# Designing a nanobody against a MIP18 family-like protein

The target is a MIP18 family-like domain-containing protein from an unclassified Candidatus Omnitrophota bacterium, and the binder is a 119-residue nanobody (VHH).

Target sequence: MEPERTLEEKIWDALRLCYDYEIPVNIVELGLIYGFKIEELPGGWKSVEVRMTFTSPMCPMGDLIKKDVERRVATVPGVKQVSVVIAFDPPWDPTRMTEAAKLQLGLL

Starting nanobody: QVQLVESGGGLVQAGGSLRLSCAASGSISFIISMGWYRQAPGKQRELVAAINVLGIITYADSVKGRFTISRDNAKNTVYLQMNSLKPGDTAVYYCNLKGFGGLREYDYWGQGTQVTVSS

A model of the two together, with the target as the first chain:
């Protein structure tokens, strides 16, 4: 009997389905997600704001990644609205990658 | 789309030093590593030194202790300080950049710079 996943866990699962269009590692493993916040809406619905970054400030695929995040998080039951805020403070750095991502990219 | 420009090669007497530099420019997606390879006439191109995005450095055994690689991340530039040069170090030295783009690995190479070590 598996424990029921929380809304927060379901949002993280959805984010793990999003990939950088240049790098074969999902955006959670790359350390691109700084966090998210959940706000209540009428009727028990939720609004989710995702705060994230890119590996480079000049990411040409940035709009596509944002739209993918919006789409994926919107599939989580109970989520009605999704917004994405791009932040470069703090700037991304390679130490934010998980050990699994570092191994997959051949860095270790 | 990525261009690598090497400089610093030349003629030097055995025991001397040279410093190579390589600046990367253009549409740089995600750099995995930058480094130096060399090729002497009639031989295969071989790794000399590389530094990856985490700062992990690899040297060929033949240059360890004599050569030092460093990187300036702000300039996307790598340097190779070559000390205690030997005639066997004579080769064309190529800058290399490895990375990912479009979910595929890619390699870019410079045009090469000649290093000649006289006895």
């Amino acid at each position: 009997m598996e424990p029921e996943r929380t809304l927060e866990e379901k949002i993280w699962d959805a984010l793990r389905l999003c990939y950088d269009y240049e790098i074969p590692v999902n955006i959670v493993e790359l350390g691109l997600i700084y966090g998210f916040k959940i706000e209540e809406l009428p009727g028990g619905w939720k609004s989710v704001e995702v705060r994230m970054t890119f590996t480079s400030p000049m990411c040409p695929m940035g709009d596509l990644i944002k739209k993918d995040v919006e789409r994926r998080v919107a599939t989580v039951p109970g989520v009605k609205q999704v917004s994405v805020v791009i932040a470069f403070d703090p700037p991304w750095d390679p130490t934010r990658m998980t050990e699994a991502a570092k191994l997959q990219l051949g860095l270790l | 789309q990525v261009q690598l420009v090497e400089s610093g090669g030349g003629l030097v007497q055995a025991g001397g030093s040279l410093r190579l530099s390589c600046a990367a420019s253009g549409s740089i997606s995600f750099i995995i590593s930058m480094g130096w390879y060399r090729q002497a006439p009639g031989k295969q191109r071989e790794l000399v030194a590389a530094i990856n995005v985490l700062g992990i450095i690899t040297y060929a055994d033949s240059v360890k202790g004599r050569f030092t690689i460093s990187r300036d991340n702000a300039k996307n530039t790598v340097y190779l300080q070559m000390n205690s040069l030997k005639p066997g170090d004579t080769a064309v030295y190529y800058c290399n950049l490895k990375g990912f783009g479009g979910l595929r690995e890619y390699d870019y190479w410079g045009q090469g710079t000649q290093v000649t070590v006289s006895s």

Numbering runs sequentially along each chain and follows no antibody scheme. All structures here are computed, and all outcomes are judged from those modelled interfaces rather than measured.

The site has two parts. A target loop, Y19 to P24, presents acidic and nonpolar groups. Near the target's C-terminus, W92, P94, K102, L105 and L107 form a largely hydrophobic surface.

Initially, binder F30 in CDR1 lies against target I23, T55 and W92. Binder I32 and the CDR2 residues N52, V53 and L54 gather around target L107. In CDR3, binder F100 meets target P24 and L105, while L103 follows the loop. The starting design is the current lead until a variant outranks it.

## 1. S29→G, N52→A, L103→Q

This variant ranks far lower and yields no reliable pose. In the lead, binder N52 hydrogen-bonds to the backbone of target L107, L103 covers target Y21 to P24, and S29 grazes target E22. Alanine has no side-chain group for that bond and glutamine is more polar than leucine, so either could contribute.

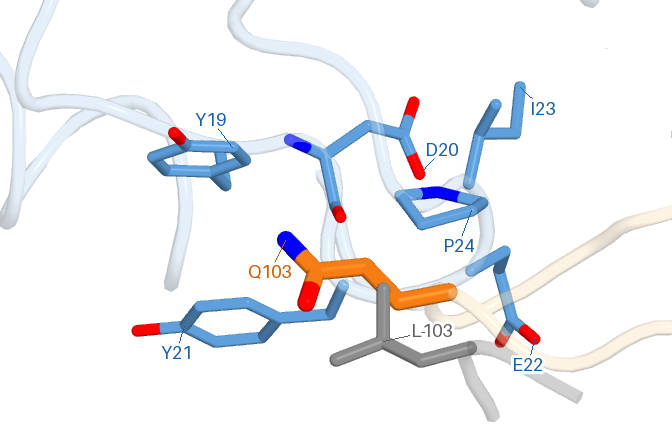
L103→Q overlaid on the earlier pose beside target Y19 to P24, with the old side chain gray, the new one orange and target residues blue. Only one of the repeated predictions is pictured each time, with dashes for its possible hydrogen bonds; some don't hold up in repeat predictions, and the text doesn't count them.

## 2. F30→R, L54→I

Predicted binding is much weaker, and the binder cannot be placed with confidence. Arginine brings a charge to where F30 meets target I23 and W92. Isoleucine branches closer to the backbone than L54 and may fit less well against target P94, K102 and L107. The two effects cannot be separated.

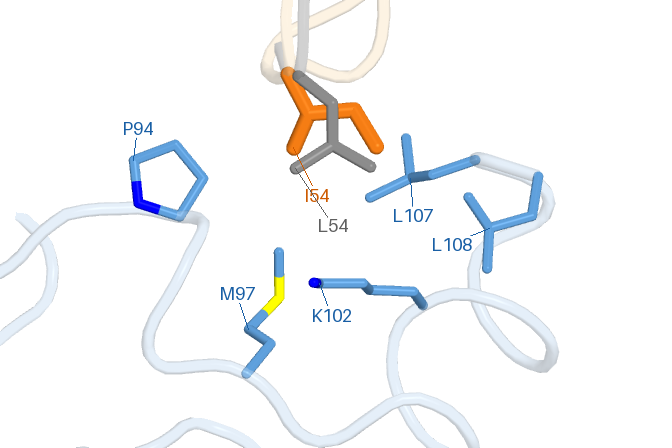
L54→I overlaid on the earlier pose near target P94, K102 and L107.

## 3. N52→V, V53→F

The pair is computed to be strongly unfavorable, leaving the pose uncertain. Valine cannot reproduce the N52 hydrogen bond to target L107, and phenylalanine may be too bulky for the space V53 occupies beside target P94.

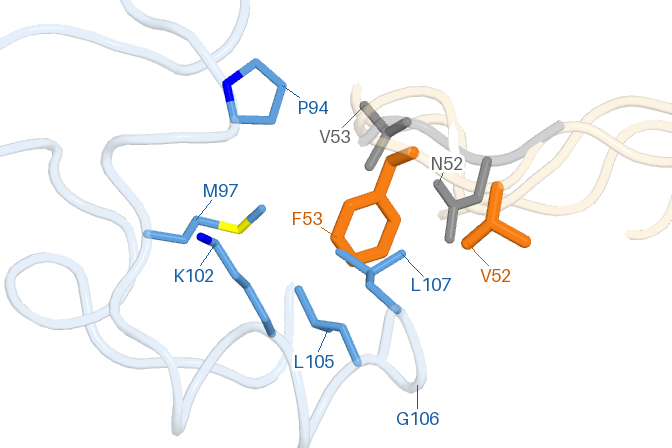
N52→V and V53→F overlaid on the earlier pose near target P94 and L107.

## 4. T58→N, L103→R

Predicted affinity is higher, and this variant becomes the current lead. Binder position 58 makes no lasting contact before or after. R103 gives up leucine's contact with target I23 but still lies along Y21, E22 and P24, keeps the main-chain bond with E22, and adds a hydrogen bond to the D20 backbone. Arginine's long stem and donor-rich tip plausibly explain the gain, though it is not tested alone.

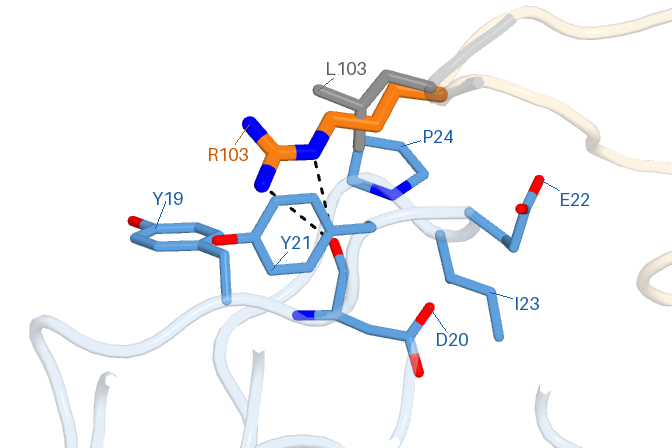
L103→R beside target Y19 to P24.

## 5. L54→Q, G101→N

These substitutions are predicted to be highly deleterious, and no dependable complex emerges. Glutamine puts a polar amide where L54 rests against target P94 and L107. Binder G101 only brushes target E22, so position 54 is the likelier cause, although losing glycine could also strain CDR3.

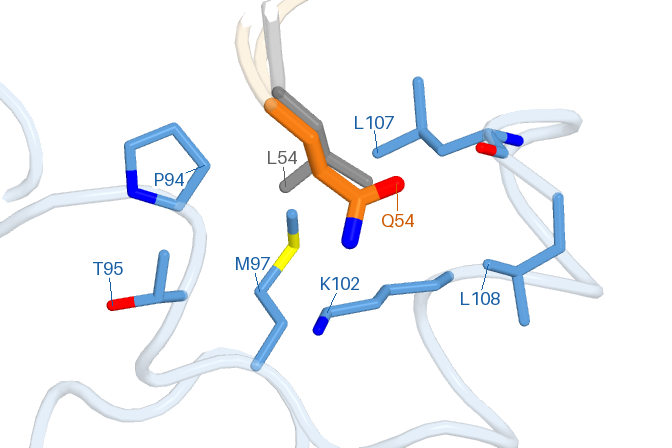
L54→Q near target P94, K102 and L107.

## 6. S29→G, G102→P

The ranking is about level, and the lead stays. In the lead, both binder S29 and the G102 backbone hydrogen-bond to target E22. Both bonds disappear, and R103 loses its bonds to target D20 and E22 and its contact with Y21. The contacts do not explain why this costs so little.

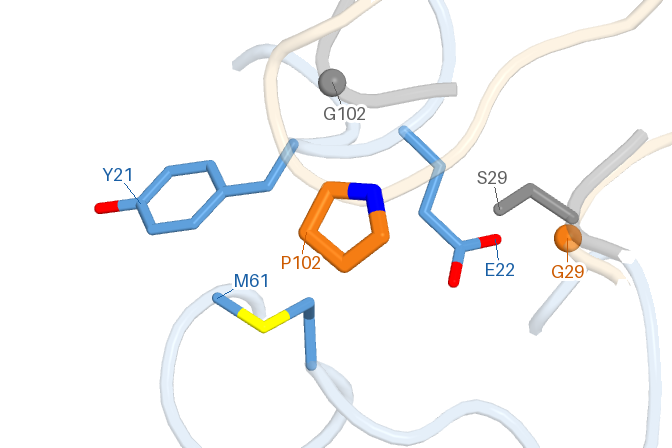
S29→G and G102→P near target Y21 and E22.

## 7. S33→R, F100→Y, G101→R

This combination ranks higher and takes over as the lead. Binder Y100 meets target P24 and L105 just as phenylalanine did, R101 only skims target E22, and R33 stays out of regular contact. Binder I32 even loosens from target L107. Added positive charge may suit the acidic loop, but no new contact accounts for the gain.

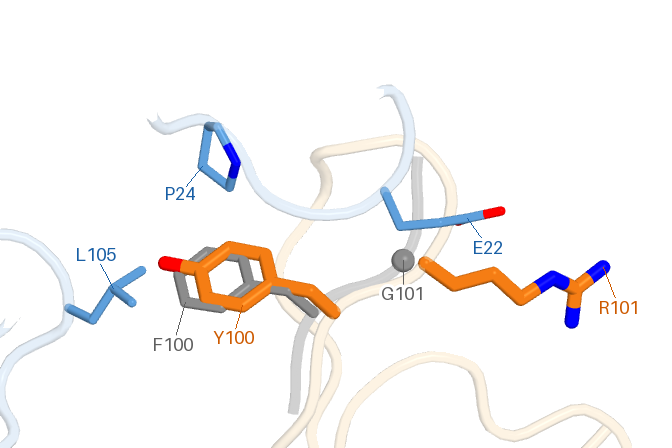
F100→Y and G101→R near target E22, P24 and L105.

## 8. R33→E, N58→K, G102→R

The set is predicted to be roughly neutral and is not kept. Binder positions 33 and 58 remain off the interface, and R102 preserves glycine's hydrogen bond to target E22. That bond uses the binder's backbone, so it can survive a much larger side chain.

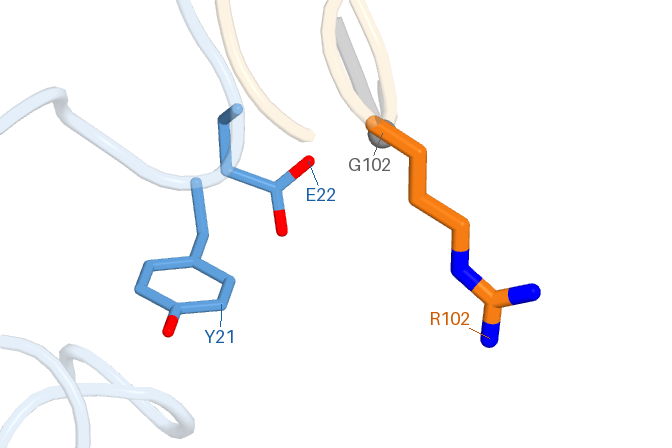
G102→R beside target Y21 and E22.

## 9. F30→W, L54→Q, R103→F

Predicted affinity is far lower, with no trustworthy pose. Tryptophan enlarges the ring next to target I23 and W92, glutamine again makes position 54 polar, and phenylalanine removes the donors arginine offers the target D20 backbone. Any of these could be responsible.

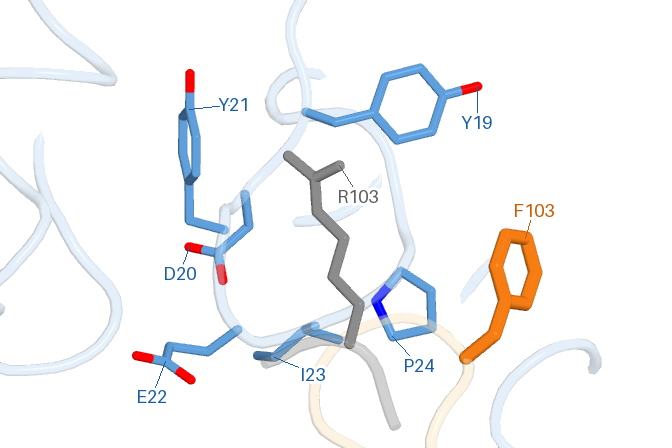
R103→F overlaid on the earlier pose beside target Y19 to P24.

## 10. F30→Y, L54→G

The variant ranks well below the lead, and its placement is unresolved. Glycine removes the whole side chain that meets target P94, K102 and L107. Tyrosine adds only a hydroxyl, but burying one near target I23 and W92 may be costly.

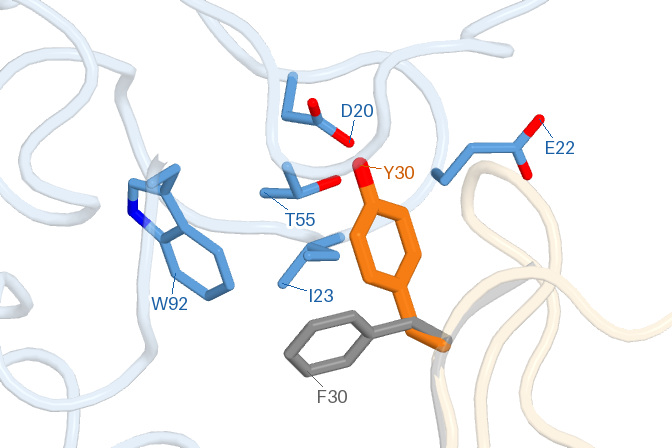
F30→Y overlaid on the earlier pose near target I23, T55 and W92.

## 11. F30→L, I56→A

Predicted binding is far weaker. Binder L30 still reaches target I23 and W92 but not T55, and A56 loses isoleucine's slight contact with target L107 and L108. Binder S29 picks up target I23 and a hydrogen bond to T55, while N52 loses its bond to target L107. The smaller side chains may let the binder shift away from its CDR2 hold.

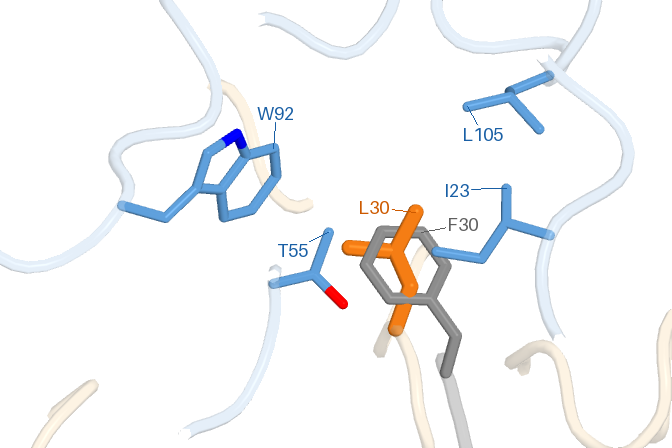
F30→L near target I23, T55 and W92.

## 12. S29→V, L54→Y, I56→K

The result is computed to be very unfavorable, without a well-defined binding mode. Valine lacks the hydroxyl S29 offers target E22, although variant 6 tolerates that loss. More likely, tyrosine crowds the space beside target P94 and L107, or lysine is poorly suited to the target's terminal leucines.

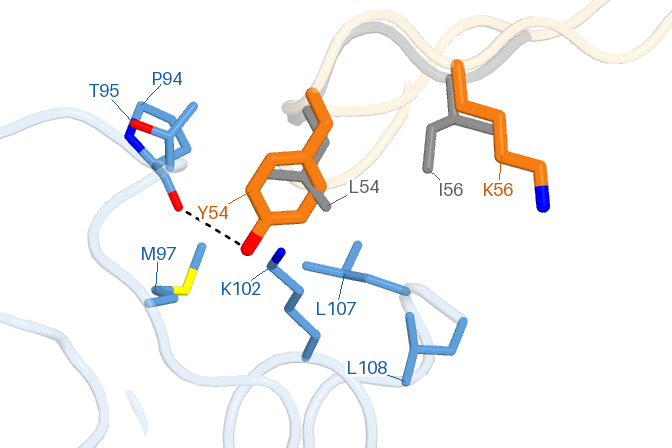
L54→Y and I56→K near target P94, K102, L107 and L108.

## 13. V53→F, R103→K

This pair ranks much lower, and the model settles on no convincing pose. As in variant 3, a rigid ring replaces the small valine beside target P94 and L107. Lysine keeps the charge at binder position 103 but may not reach the target D20 backbone as arginine does.

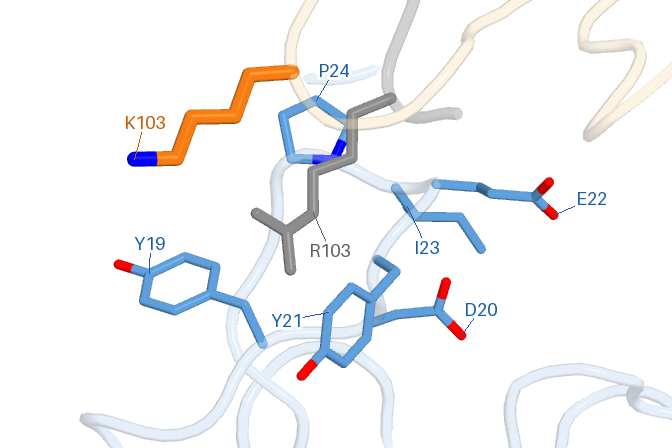
R103→K beside target Y19 to P24.

## 14. G99→M, G102→R

Predicted binding is stronger, and both substitutions enter the current lead. Binder M99 makes no persistent target contact, R102 keeps the backbone bond to target E22, and binder S29 no longer rests against E22. Replacing two glycines may stiffen CDR3, but the contacts show no cause. G102→R also appears in the neutral variant 8, so it cannot simply take the credit.

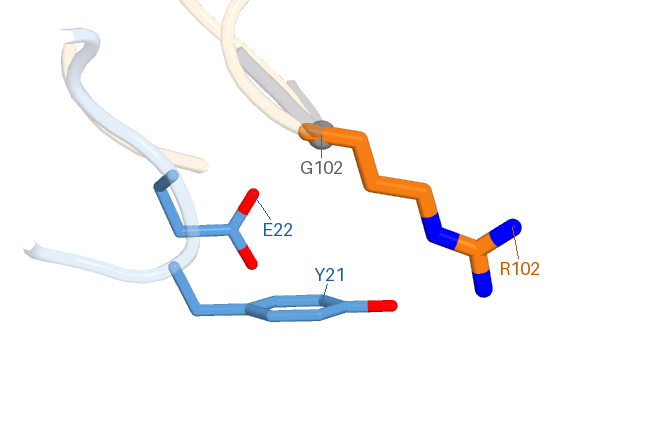
G102→R next to target Y21 and E22.

## 15. V53→G, L54→G, R103→Y

Together these are predicted to be severely deleterious. Binder Y103 keeps the bonds to target D20 and E22 and covers Y21 to P24, while binder F30 gains contact with target M97, L105 and L107. The two glycines, however, scarcely reach target P94 and L107. This points to the emptied CDR2 patch as the main cost.

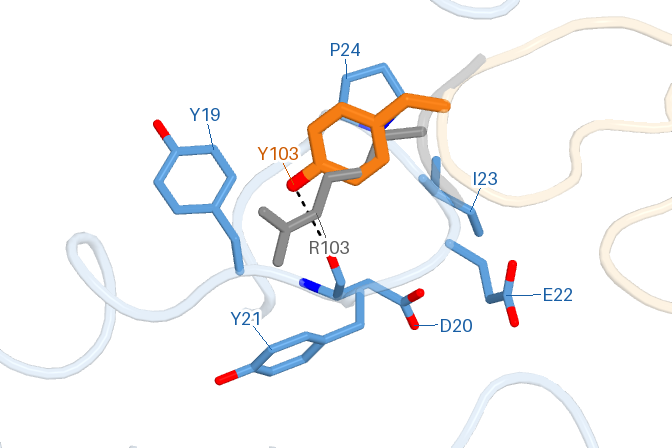
R103→Y beside target Y19 to P24.

## 16. V53→A, Y100→F, R101→P

Predicted affinity is lower. Binder A53 keeps target P94 but loses L107. F100 matches tyrosine's contacts, and P101 remains at the fringe of target E22. Binder F30, L54 and R103 gain contact with target P94, L108 and E22, respectively, without offsetting the loss. The shorter side chain at 53, the lost charge at 101 or proline's constraint could each matter.

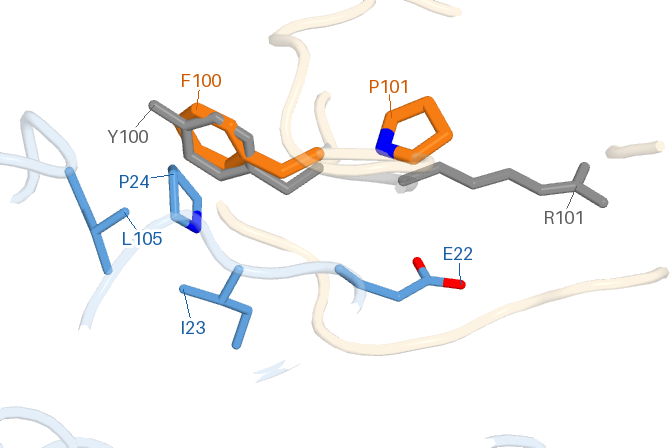
Y100→F and R101→P near target E22, P24 and L105.

## 17. I56→F, R103→K

The variant ranks lower. Binder F56 makes firmer contact with target L108 than isoleucine does. K103 retains target Y21, P24 and the main-chain bond with E22, but loses the bond to D20. That bond is the most visible loss, though variant 6 shows that it can be lost without a net penalty.

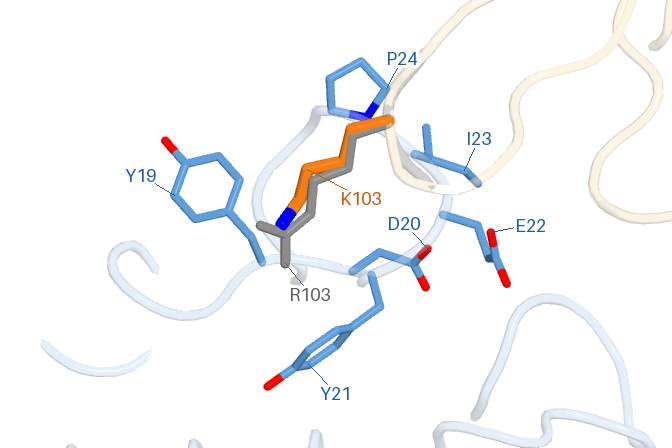
R103→K along the target loop from Y19 to P24.

## 18. I32→V, V53→M

Predicted affinity is essentially unchanged, so the lead stands. Binder V32 sits more closely against target L107, and M53 adds target W92 to its contacts with P94 and L107. A flexible chain may adapt where phenylalanine's ring cannot, but the extra contact brings no clear benefit.

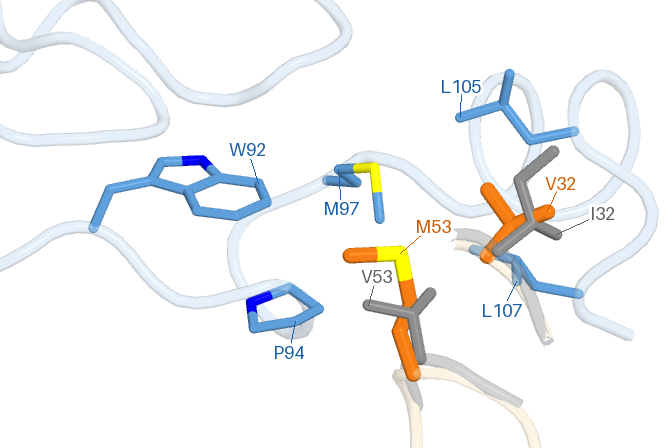
I32→V and V53→M near target W92, P94 and L107.

## 19. F30→Y, Y100→D, R101→G

This set is computed to be highly unfavorable and gives no credible pose. Aspartate replaces the ring against target P24 and L105 with a negative charge near the acidic loop, and glycine removes a positive charge. Tyrosine again brings a hydroxyl toward target I23 and W92. Their shares are unknown.

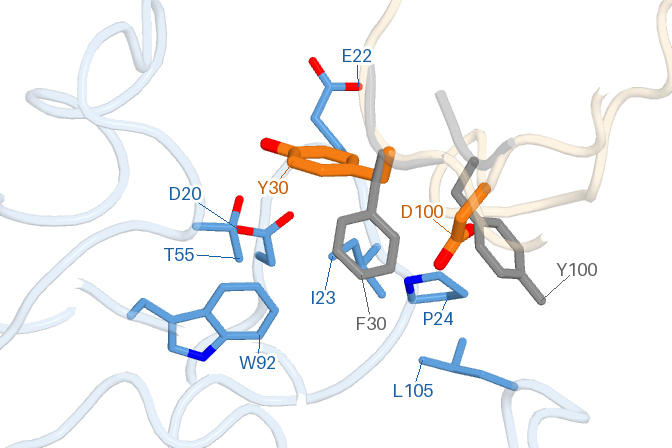
F30→Y and Y100→D overlaid on the earlier pose near target I23, P24, W92 and L105.

## The resulting design

The best design is variant 14, which carries S33→R, T58→N, G99→M, F100→Y, G101→R, G102→R and L103→R. It ranks far higher than the start, and its predicted interface is moderately confident.

Final nanobody: QVQLVESGGGLVQAGGSLRLSCAASGSISFIIRMGWYRQAPGKQRELVAAINVLGIINYADSVKGRFTISRDNAKNTVYLQMNSLKPGDTAVYYCNLKMYRRRREYDYWGQGTQVTVSS

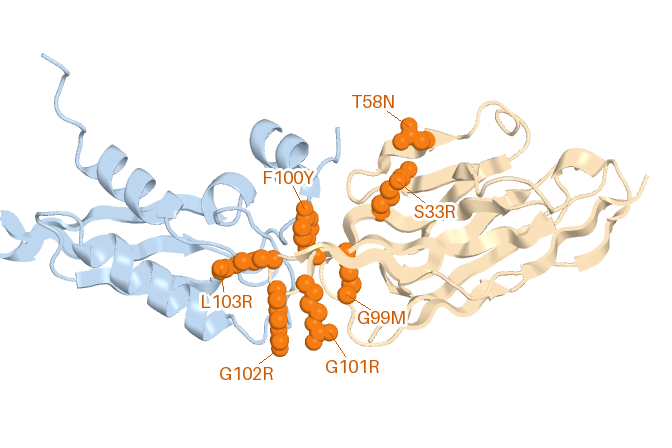
The final complex, with the target pale blue, the binder pale orange and side chains that differ from the start as orange spheres.

## What this target wants from a binder

The predictions favor a closely fitted hydrophobic patch: binder F30 against target I23 and W92, V53 and L54 against target P94 and L107, and N52 bonded to the L107 backbone. Every variant altering position 30, 52 or 54 ranks far lower, though always with other substitutions present. Position 53 appears to suit valine or methionine.

In CDR3, they favor an aromatic ring at 100 against target P24 and L105, backbone bonds from 102 and 103 to target E22, and arginine at 103 reaching the D20 backbone. Arginines at 101 and 102 are compatible with the acidic loop, but their individual value is unresolved.

The predictions argue against adding polarity to the hydrophobic patch, hollowing it out, or placing rigid rings at 53 or 54. Lysine at 103 and aspartate at 100 appear only in variants that rank lower.